# A helical minibinder against a Bacteroidota four-helix bundle

The surface covered by this 77-residue minibinder lay mainly along two helices of its target, a four-helix bundle protein from Bacteroidota. It ran from a largely hydrophobic stretch to an arginine-rich end beside a loop. All structures and binding outcomes described here were computed, not measured.

Target sequence: MSELLRPDISVYQHAITVAGEVFCLTCKLPIQQRFVLTSQLRRSIILVCNRLSAVANSDTKLSLKRNSELFIRVYAEIKTQIKMSQFLGHFKPEELITLEHCLDNILLFCQGNLEYTRN

Starting binder: MKKKKESISEEISELFKEIQELLEIVNKLRKEQEKINEKGGDSKDGKKDIKKLNKKQEYYEKKILDIIAKLKKLVFN

Folding the sequences together gives this model.
């Protein structure tokens, strides 16, 4: 499968679900106890959506590769932030199922783009 | 003349820029709250200041959630 992959409505549905889950989960924490990790997680989700827009507007294999690589770095940061949040006891694993599922689907989309650009 | 589209992609990008701006306000309020807590937020004045910041933060977080609801309508309906 060598065709250029573009975000379709399904990828945006996953991204917006991720944004909703992150804000809802982080808003459940008492305001006095929200911390740098919560702020980083919220910002990382906005970066995810901005990276998808950049991927959608990529006109060359080079720009598609670069924008997909930038997304994957943000994804790795979010996974780390989620694991730290679980370790600190802020969220239970069952509260994170939808969030992680949607992130993983966006990752699969971007990995397909990277595979395309390597050829 | 019509732009190359993804008109949904452009609208989504604009709404997330609005969220980003609101999030920066929320983060400034959170940082102010942290400074008050470091100075002994248990004092009478500290508790009053924290309540004020909490209300402002909740207001902007509600606005962010309203934008997320718009985004959901855009892509699910």
């Amino acid at each position: 499968m060598s065709e250029l992959l573009r975000p379709d409505i399904s990828v945006y549905q996953h991204a917006i679900t991720v944004a909703g889950e992150v804000f809802c989960l982080t808003c459940k924490l008492p305001i006095q106890q929200r911390f740098v990790l919560t702020s980083q997680l919220r910002r990382s989700i906005i970066l995810v959506c901005n990276r998808l827009s950049a991927v959608a507007n990529s006109d060359t294999k080079l720009s598609l590769k670069r924008n997909s690589e930038l997304f994957i770095r943000v994804y790795a940061e979010i996974k780390t932030q989620i694991k730290m949040s679980q370790f600190l006891g802020h969220f239970k694993p069952e509260e994170l199922i939808t969030l992680e599922h949607c992130l993983d689907n966006i990752l699969l989309f971007c990995q397909g783009n990277l595979e395309y650009t390597r050829n | 003349m019509k732009k190359k589209k993804e008109s949904i992609s452009e609208e989504i990008s604009e709404l997330f820029k609005e969220i980003q701006e609101l999030l920066e306000i929320v983060n400034k309020l959170r940082k102010e709250q942290e400074k008050i807590n470091e100075k002994g937020g248990d004092s009478k004045d500290g508790k009053k200041d924290i309540k004020k910041l909490n209300k402002k933060q909740e207001y902007y977080e509600k606005k962010i959630l309203d934008i997320i609801a718009k985004l959901k309508k855009l892509v699910f309906n």

Binder helix 1 reached from target Tyr12, past Ile46, to Arg34, and helix 2 ran back across target Phe23, Ile16 and Gln13. Each trial made substitutions in the baseline, the best binder so far, and only an improvement was carried forward.

## Trial 1: p.Arg30Glu and p.Leu65Arg

Binder Arg30, in helix 1, lay against target Arg34, while Leu65, in helix 2, grazed target Phe23 and Cys24. Predicted affinity was higher, and this variant became the baseline. Glu30 met target Phe35 and formed a salt bridge with Arg42, and Arg65 rested on target Phe23. Reversing a positive charge near the arginines probably helped, although neither substitution was tested alone.

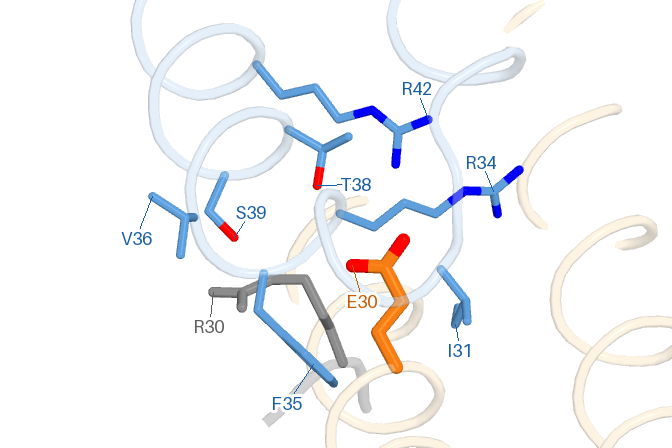
Binder p.Arg30Glu near target Arg34, Phe35 and Arg42, with the old side chain gray, the new one orange and target residues blue. These views use one predicted model apiece and draw its polar contacts as dashes; some don't hold up in repeat predictions, and the text doesn't count them.

## Trial 2: p.Asn27Gln, p.Ile64Leu, p.Leu71Tyr and p.Phe76Leu

Binder Asn27 brushed target Ser39, and Ile64, Leu71 and Phe76 lay against target Phe23, Ile16 and Gln13, respectively. The variant had much lower predicted affinity. The binder shifted: Gln27 reached target Ile46, Leu64 kept Phe23, and Tyr71 hydrogen-bonded to Thr17 and the Gln13 backbone, but Leu76 had no stable partner. The new bonds apparently could not offset the disturbed fit.

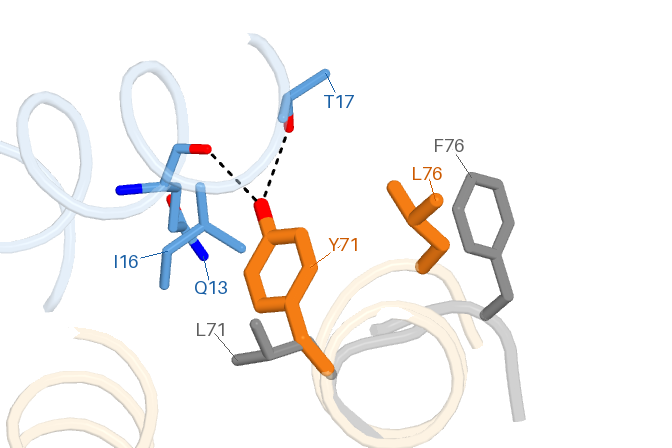
Binder p.Leu71Tyr and p.Phe76Leu near target Gln13, Ile16 and Thr17, with the old binder superposed on the new pose.

## Trial 3: p.Ile68Thr and p.Phe76Trp

In helix 2, binder Ile68 covered target Gly20 and Phe23, and Phe76 touched target Gln13. Predicted affinity was far lower, and no reliable binding arrangement emerged. Threonine may have been too small and polar for its hydrophobic site, or tryptophan too bulky for the helix end.

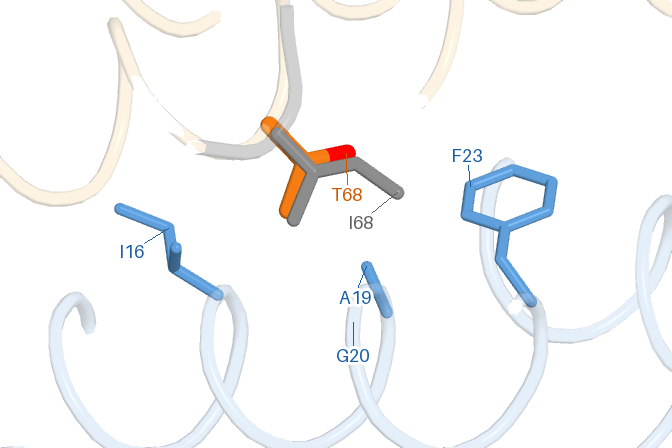
Binder p.Ile68Thr near target Ala19, Gly20 and Phe23.

## Trial 4: p.Gln20Met and p.Lys31Leu

In helix 1, binder Gln20 rested on target Ile46, and Lys31 only skimmed target Phe35. The pair gave lower predicted affinity. Met20 and Leu31 made much the same contacts as their predecessors, while binder Phe16 lost target Ile45. These small changes offered no clear explanation.

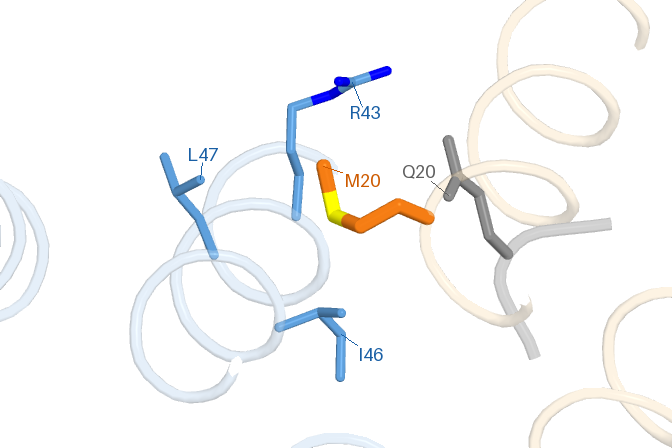
Binder p.Gln20Met near target Arg43, Ile46 and Leu47.

## Trial 5: p.Phe16Trp, p.Glu30Ser, p.Gln57Arg and p.Phe76Leu

Binder Phe16 nestled among target Ile16, Ala19, Ile45 and Cys49, and Glu30 engaged target Phe35 and Arg42. Binder Gln57 grazed target Arg34, and Phe76 touched target Gln13. Predicted affinity was much lower, with the binder's placement uncertain. Crowding by tryptophan, the removal of an acid and an added positive charge near the arginines were all plausible causes.

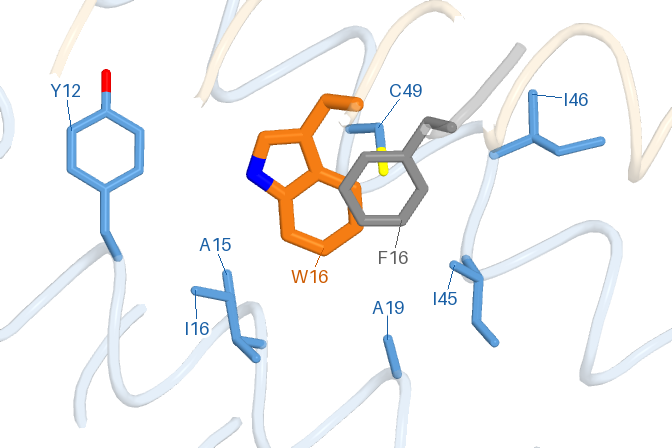
Binder p.Phe16Trp near target Ile16, Ala19, Ile45 and Cys49.

## Trial 6: p.Ser9Ile, p.Ser13Gln, p.Leu23Asp and p.Val75Ala

Binder Ser9 brushed target Tyr12, Ser13 had no regular partner, and Leu23 leaned on target Arg42. Binder Val75 contacted target Ile9, Gln13 and Ile16, with a backbone hydrogen bond to Gln13. The result was higher predicted affinity and a new baseline.

The binder settled into a different position. Its Ile9 covered target Asp8 and Tyr12, and its Gln13 hydrogen-bonded to target Tyr12 and Asn57 while touching Ser53. Binder Asp23 met target Ile46, Ala75 retained only the backbone bond, and Phe16 gained a backbone hydrogen bond to target Asn50. The longer side chains around target Tyr12 probably helped, but no single substitution could be credited.

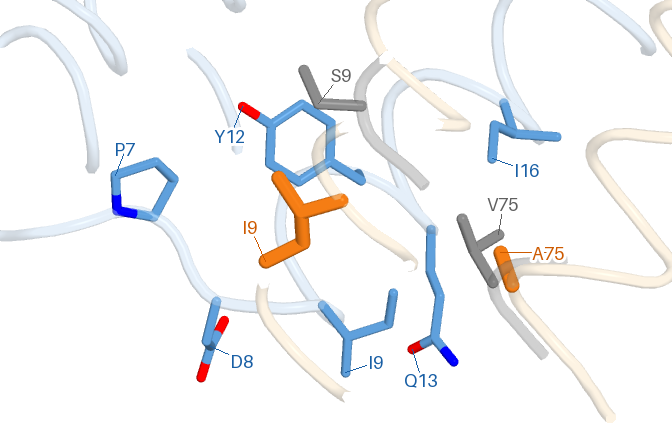
Binder p.Val75Ala and p.Ser9Ile near target Asp8, Tyr12, Gln13 and Ile16.

## Trial 7: p.Asn27Lys and p.Glu58Asp

Binder Asn27 hydrogen-bonded to target Arg43, and Glu58, in helix 2, skimmed target Arg34. Predicted affinity was essentially unchanged, so the baseline stood. Lys27 touched target Arg43 without the hydrogen bond, while Asp58 formed a salt bridge with target Arg34. The loss and gain may have cancelled.

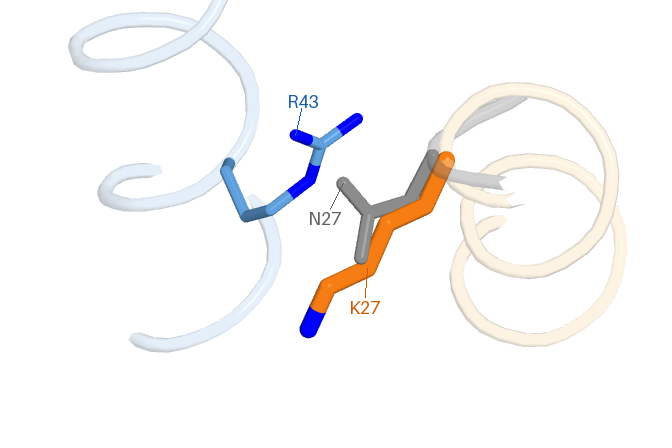
Binder p.Asn27Lys beside target Arg43.

## Trial 8: p.Glu58Pro and p.Ile68Ala

Binder Glu58 lay at the fringe of target Arg34, whereas Ile68 sat on target Ala19 and Phe23. This combination had far lower predicted affinity and could not be placed reliably. Proline could have distorted helix 2, and alanine, like threonine earlier, would have supplied less hydrophobic surface at position 68.

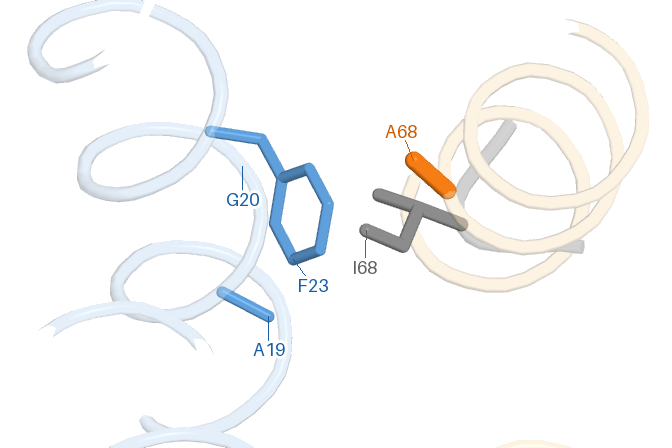
Binder p.Ile68Ala near target Ala19, Gly20 and Phe23, with the variant superposed on the earlier pose.

## Trial 9: p.Ile9Val, p.Gln13Phe, p.Phe16Met and p.Phe76Leu

Binder Ile9, Gln13 and Phe16 surrounded target Tyr12, with Gln13 also bonding to target Asn57 and Phe16 reaching target Ile16 and Cys49. Binder Phe76 touched target Gln13. Predicted affinity was much lower, and no dependable complex was obtained. Phenylalanine could not reproduce glutamine's hydrogen bonds, and valine and methionine may have loosened the neighbouring packing.

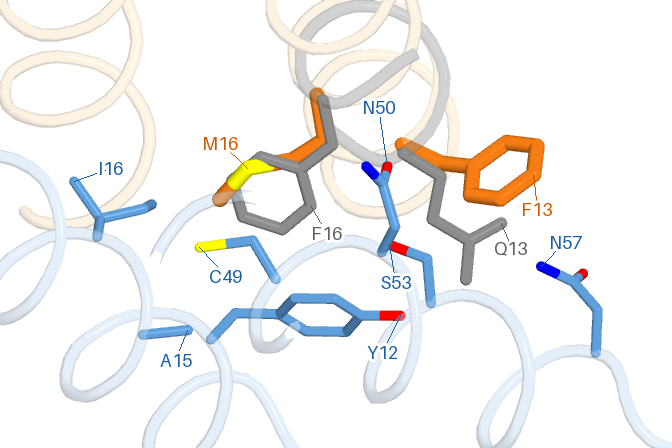
Binder p.Phe16Met and p.Gln13Phe near target Tyr12, Ile16, Cys49 and Asn57.

## Trial 10: p.Ile9Met and p.Asp23Glu

Binder Ile9 covered target Asp8 and Tyr12, and Asp23 touched target Ile46. Lengthening both gave far lower predicted affinity. Each kept its partners, with Met9 adding target Ile9 and Glu23 adding a salt bridge to target Arg42. However, binder Phe16 lost its bond to target Asn50, and Glu30 and Gln33 left target Phe35. The local gains seemed to cost the wider fit.

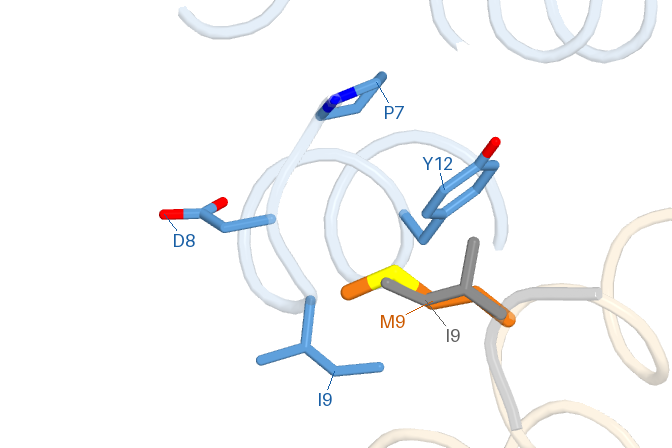
Binder p.Ile9Met near target Asp8, Ile9 and Tyr12.

## Trial 11: p.Phe16Ile, p.Asn54Glu, p.Ala75Gln and p.Phe76Tyr

Binder Phe16 lay among target Tyr12, Ile16 and Cys49, and Asn54 hydrogen-bonded to target Arg34. Binder Ala75 and Phe76 both met target Gln13. Predicted affinity was markedly lower, with no trustworthy placement. Branched isoleucine may have filled the phenylalanine's space poorly, though the other substitutions could also have been responsible.

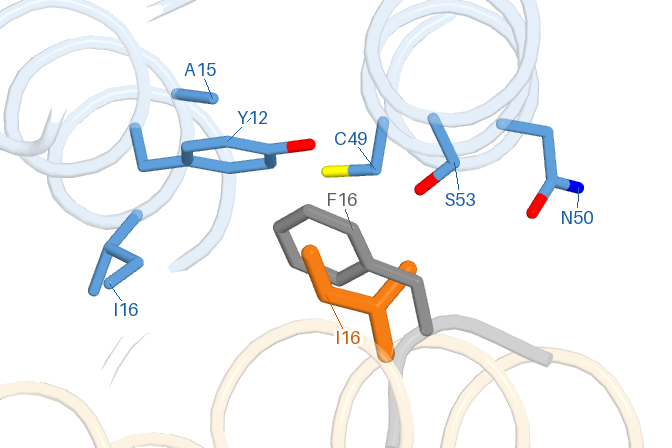
Binder p.Phe16Ile near target Tyr12, Ile16 and Cys49.

## Trial 12: p.Glu30Lys, p.Glu34Asp, p.Gln57Ser and p.Glu61Leu

Binder Glu30 engaged target Phe35, Ser39 and Arg43, and Glu34 also touched Phe35. Binder Gln57 grazed target Arg34 and Phe35, while Glu61 formed salt bridges with target Arg34 and Arg42. Much lower predicted affinity followed. Lys30 kept only target Phe35, Leu61 met target Phe23, and Asp34 and Ser57 had no lasting contacts. Losing two acids opposite the arginines was a likely cause, despite a new salt bridge from binder Glu58 to target Arg34.

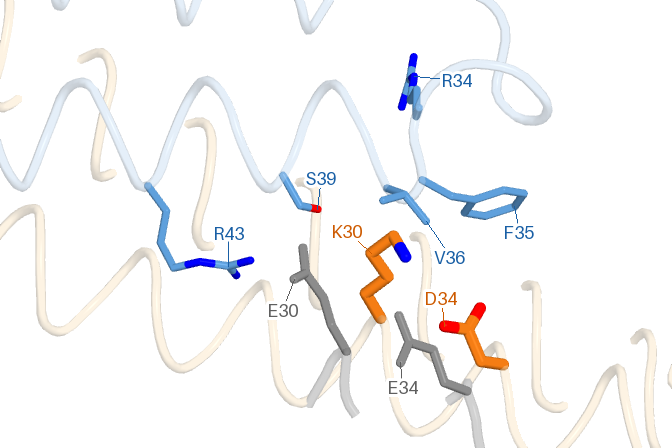
Binder p.Glu30Lys and p.Glu34Asp near target Phe35, Ser39 and Arg43.

## Trial 13: p.Gln13Tyr, p.Asn27Tyr, p.Glu34Met and p.Glu61Trp

Binder Gln13 bonded to target Tyr12 and Asn57, Asn27 to target Arg43, and Glu61 to target Arg34 and Arg42. Binder Glu34 touched target Phe35. For this variant, predicted affinity was far lower. Tyr13 kept only target Ser53, Tyr27 brushed Arg43, Met34 had no stable partner, and Trp61 lay on Phe23 and Arg42. Aromatic packing apparently could not replace the polar bonds.

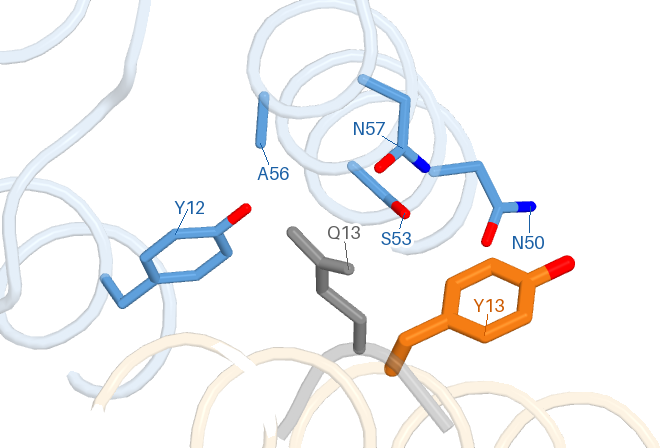
Binder p.Gln13Tyr near target Tyr12, Ser53 and Asn57.

## Trial 14: p.Asn27Tyr and p.Glu34Tyr

Binder Asn27 hydrogen-bonded to target Arg43, and Glu34 rested on target Phe35. With two tyrosines, predicted affinity was lower. Both touched target Phe35, and Tyr27 also reached Ser39 and Arg43, without a hydrogen bond. Further along helix 1, the bonds to target Asn50 and Asn57 disappeared, suggesting that the rings disturbed the helix's seating.

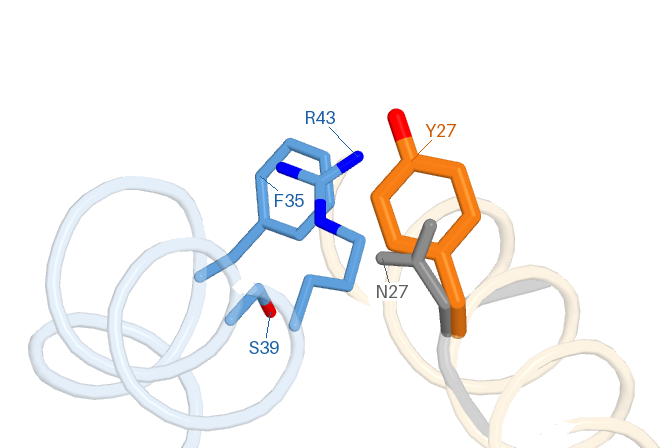
Binder p.Asn27Tyr near target Phe35, Ser39 and Arg43, with the old binder superposed on the new pose.

## Trial 15: p.Phe16Thr and p.Glu30Asp

Binder Phe16 contacted target Tyr12, Ile16, Cys49 and Asn50, while Glu30 spanned target Phe35, Ser39 and Arg43. Shortening both left predicted affinity much lower. The binder moved, with Thr16 retaining only target Cys49 and Asp30 just grazing target Ile31 and Phe35. Threonine probably underfilled its site, and aspartate seemed to offer the charge without the reach.

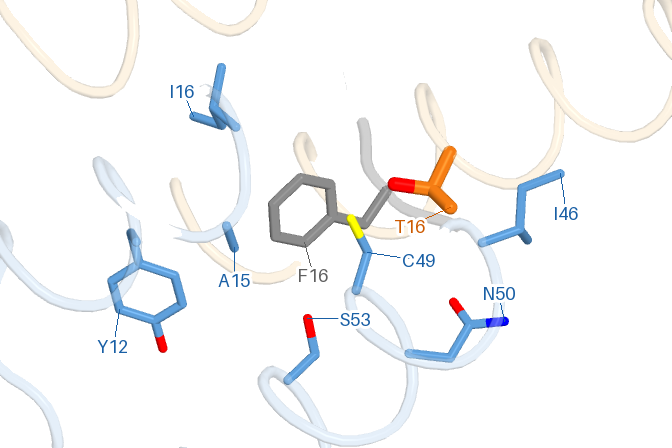
Binder p.Phe16Thr near target Tyr12, Ile16 and Cys49.

## Trial 16: p.Glu30Asn and p.Gln33Phe

Binder Glu30 and Gln33 both touched target Phe35, and Glu30 also bonded to target Ser39 and Arg43. Predicted affinity came out lower. Both replacements kept target Phe35, and Phe33 added target Gln32, but Asn30 made neither polar bond. The extra packing probably fell short of compensating for the lost salt bridge.

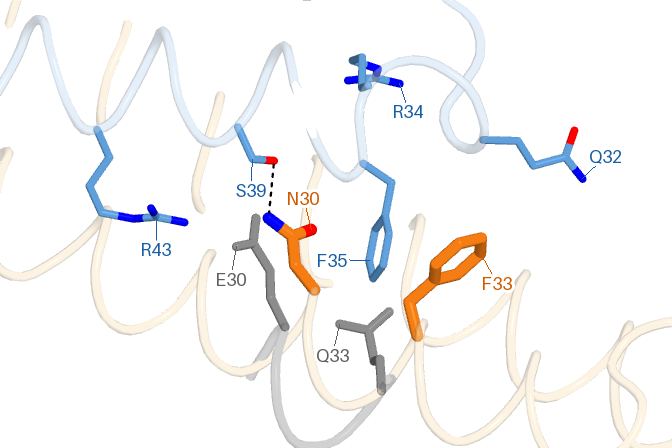
Binder p.Glu30Asn and p.Gln33Phe near target Gln32, Phe35 and Arg43.

## Trial 17: p.Gln57Ile and p.Glu58Asp

Binder Gln57 skimmed target Arg34 and Phe35, and Glu58 brushed target Arg34. These substitutions yielded lower predicted affinity. Neither new residue held a contact, so the Asp58 salt bridge of trial 7 did not recur. Helix 1 lost its bonds to target Asn50 and Asn57, a distant effect that the local contacts did not explain.

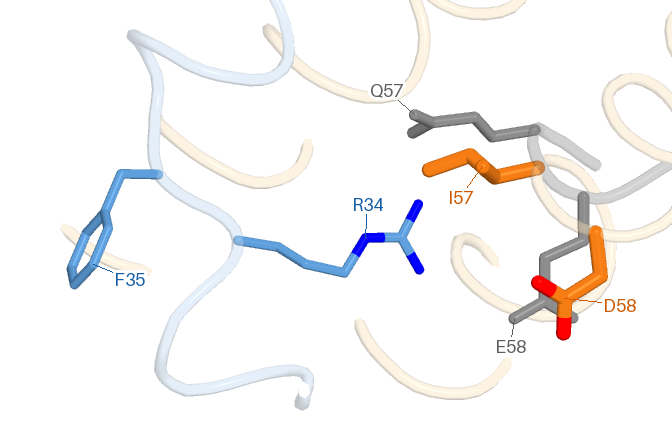
Binder p.Gln57Ile and p.Glu58Asp near target Arg34 and Phe35.

## The resulting design

The best design came from trial 6 and carried p.Ser9Ile, p.Ser13Gln, p.Leu23Asp, p.Arg30Glu, p.Leu65Arg and p.Val75Ala. Its interface was confidently modelled, and its predicted affinity was far higher than that of the starting binder.

Final binder: MKKKKESIIEEIQELFKEIQELDEIVNKLEKEQEKINEKGGDSKDGKKDIKKLNKKQEYYEKKIRDIIAKLKKLAFN

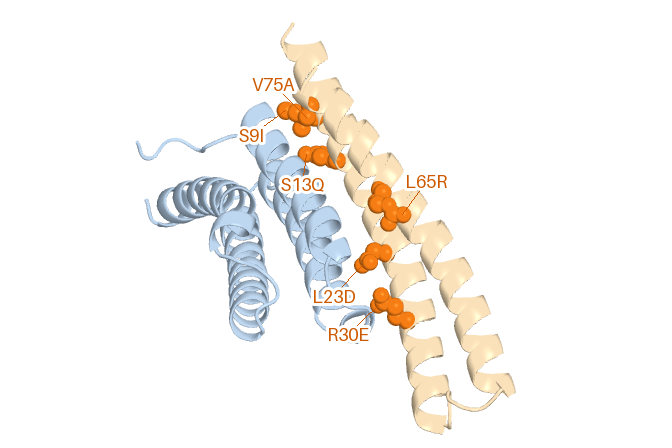
The final complex, with the target pale blue, the binder pale orange and side chains differing from the start as orange spheres.

## What the predictions favored

Because substitutions always came in groups, each positional preference remained an inference. Along the hydrophobic stretch, the predictions favored binder Phe16 against target Tyr12, Ile16 and Cys49, and binder Ile68 against target Ala19 and Phe23. Around target Tyr12, they favored a branched hydrophobic residue at binder position 9 and a hydrogen-bonding glutamine at 13. Every variant replacing binder Phe76, beside target Gln13, had much lower predicted affinity.

At the basic end, the predictions favored long acidic side chains: binder Glu30 facing target Arg43, and Glu61 facing target Arg34 and Arg42. Binder Arg65 ended up close to the like charge of target Arg42, so its own benefit was doubtful.

The changes to avoid were resizing binder Phe16, shrinking Ile68, shortening or neutralizing Glu30, and trading polar bonds for aromatic bulk. New local contacts often accompanied lower predicted affinity when helix 1 lost its hold elsewhere, especially at target Asn50 and Asn57.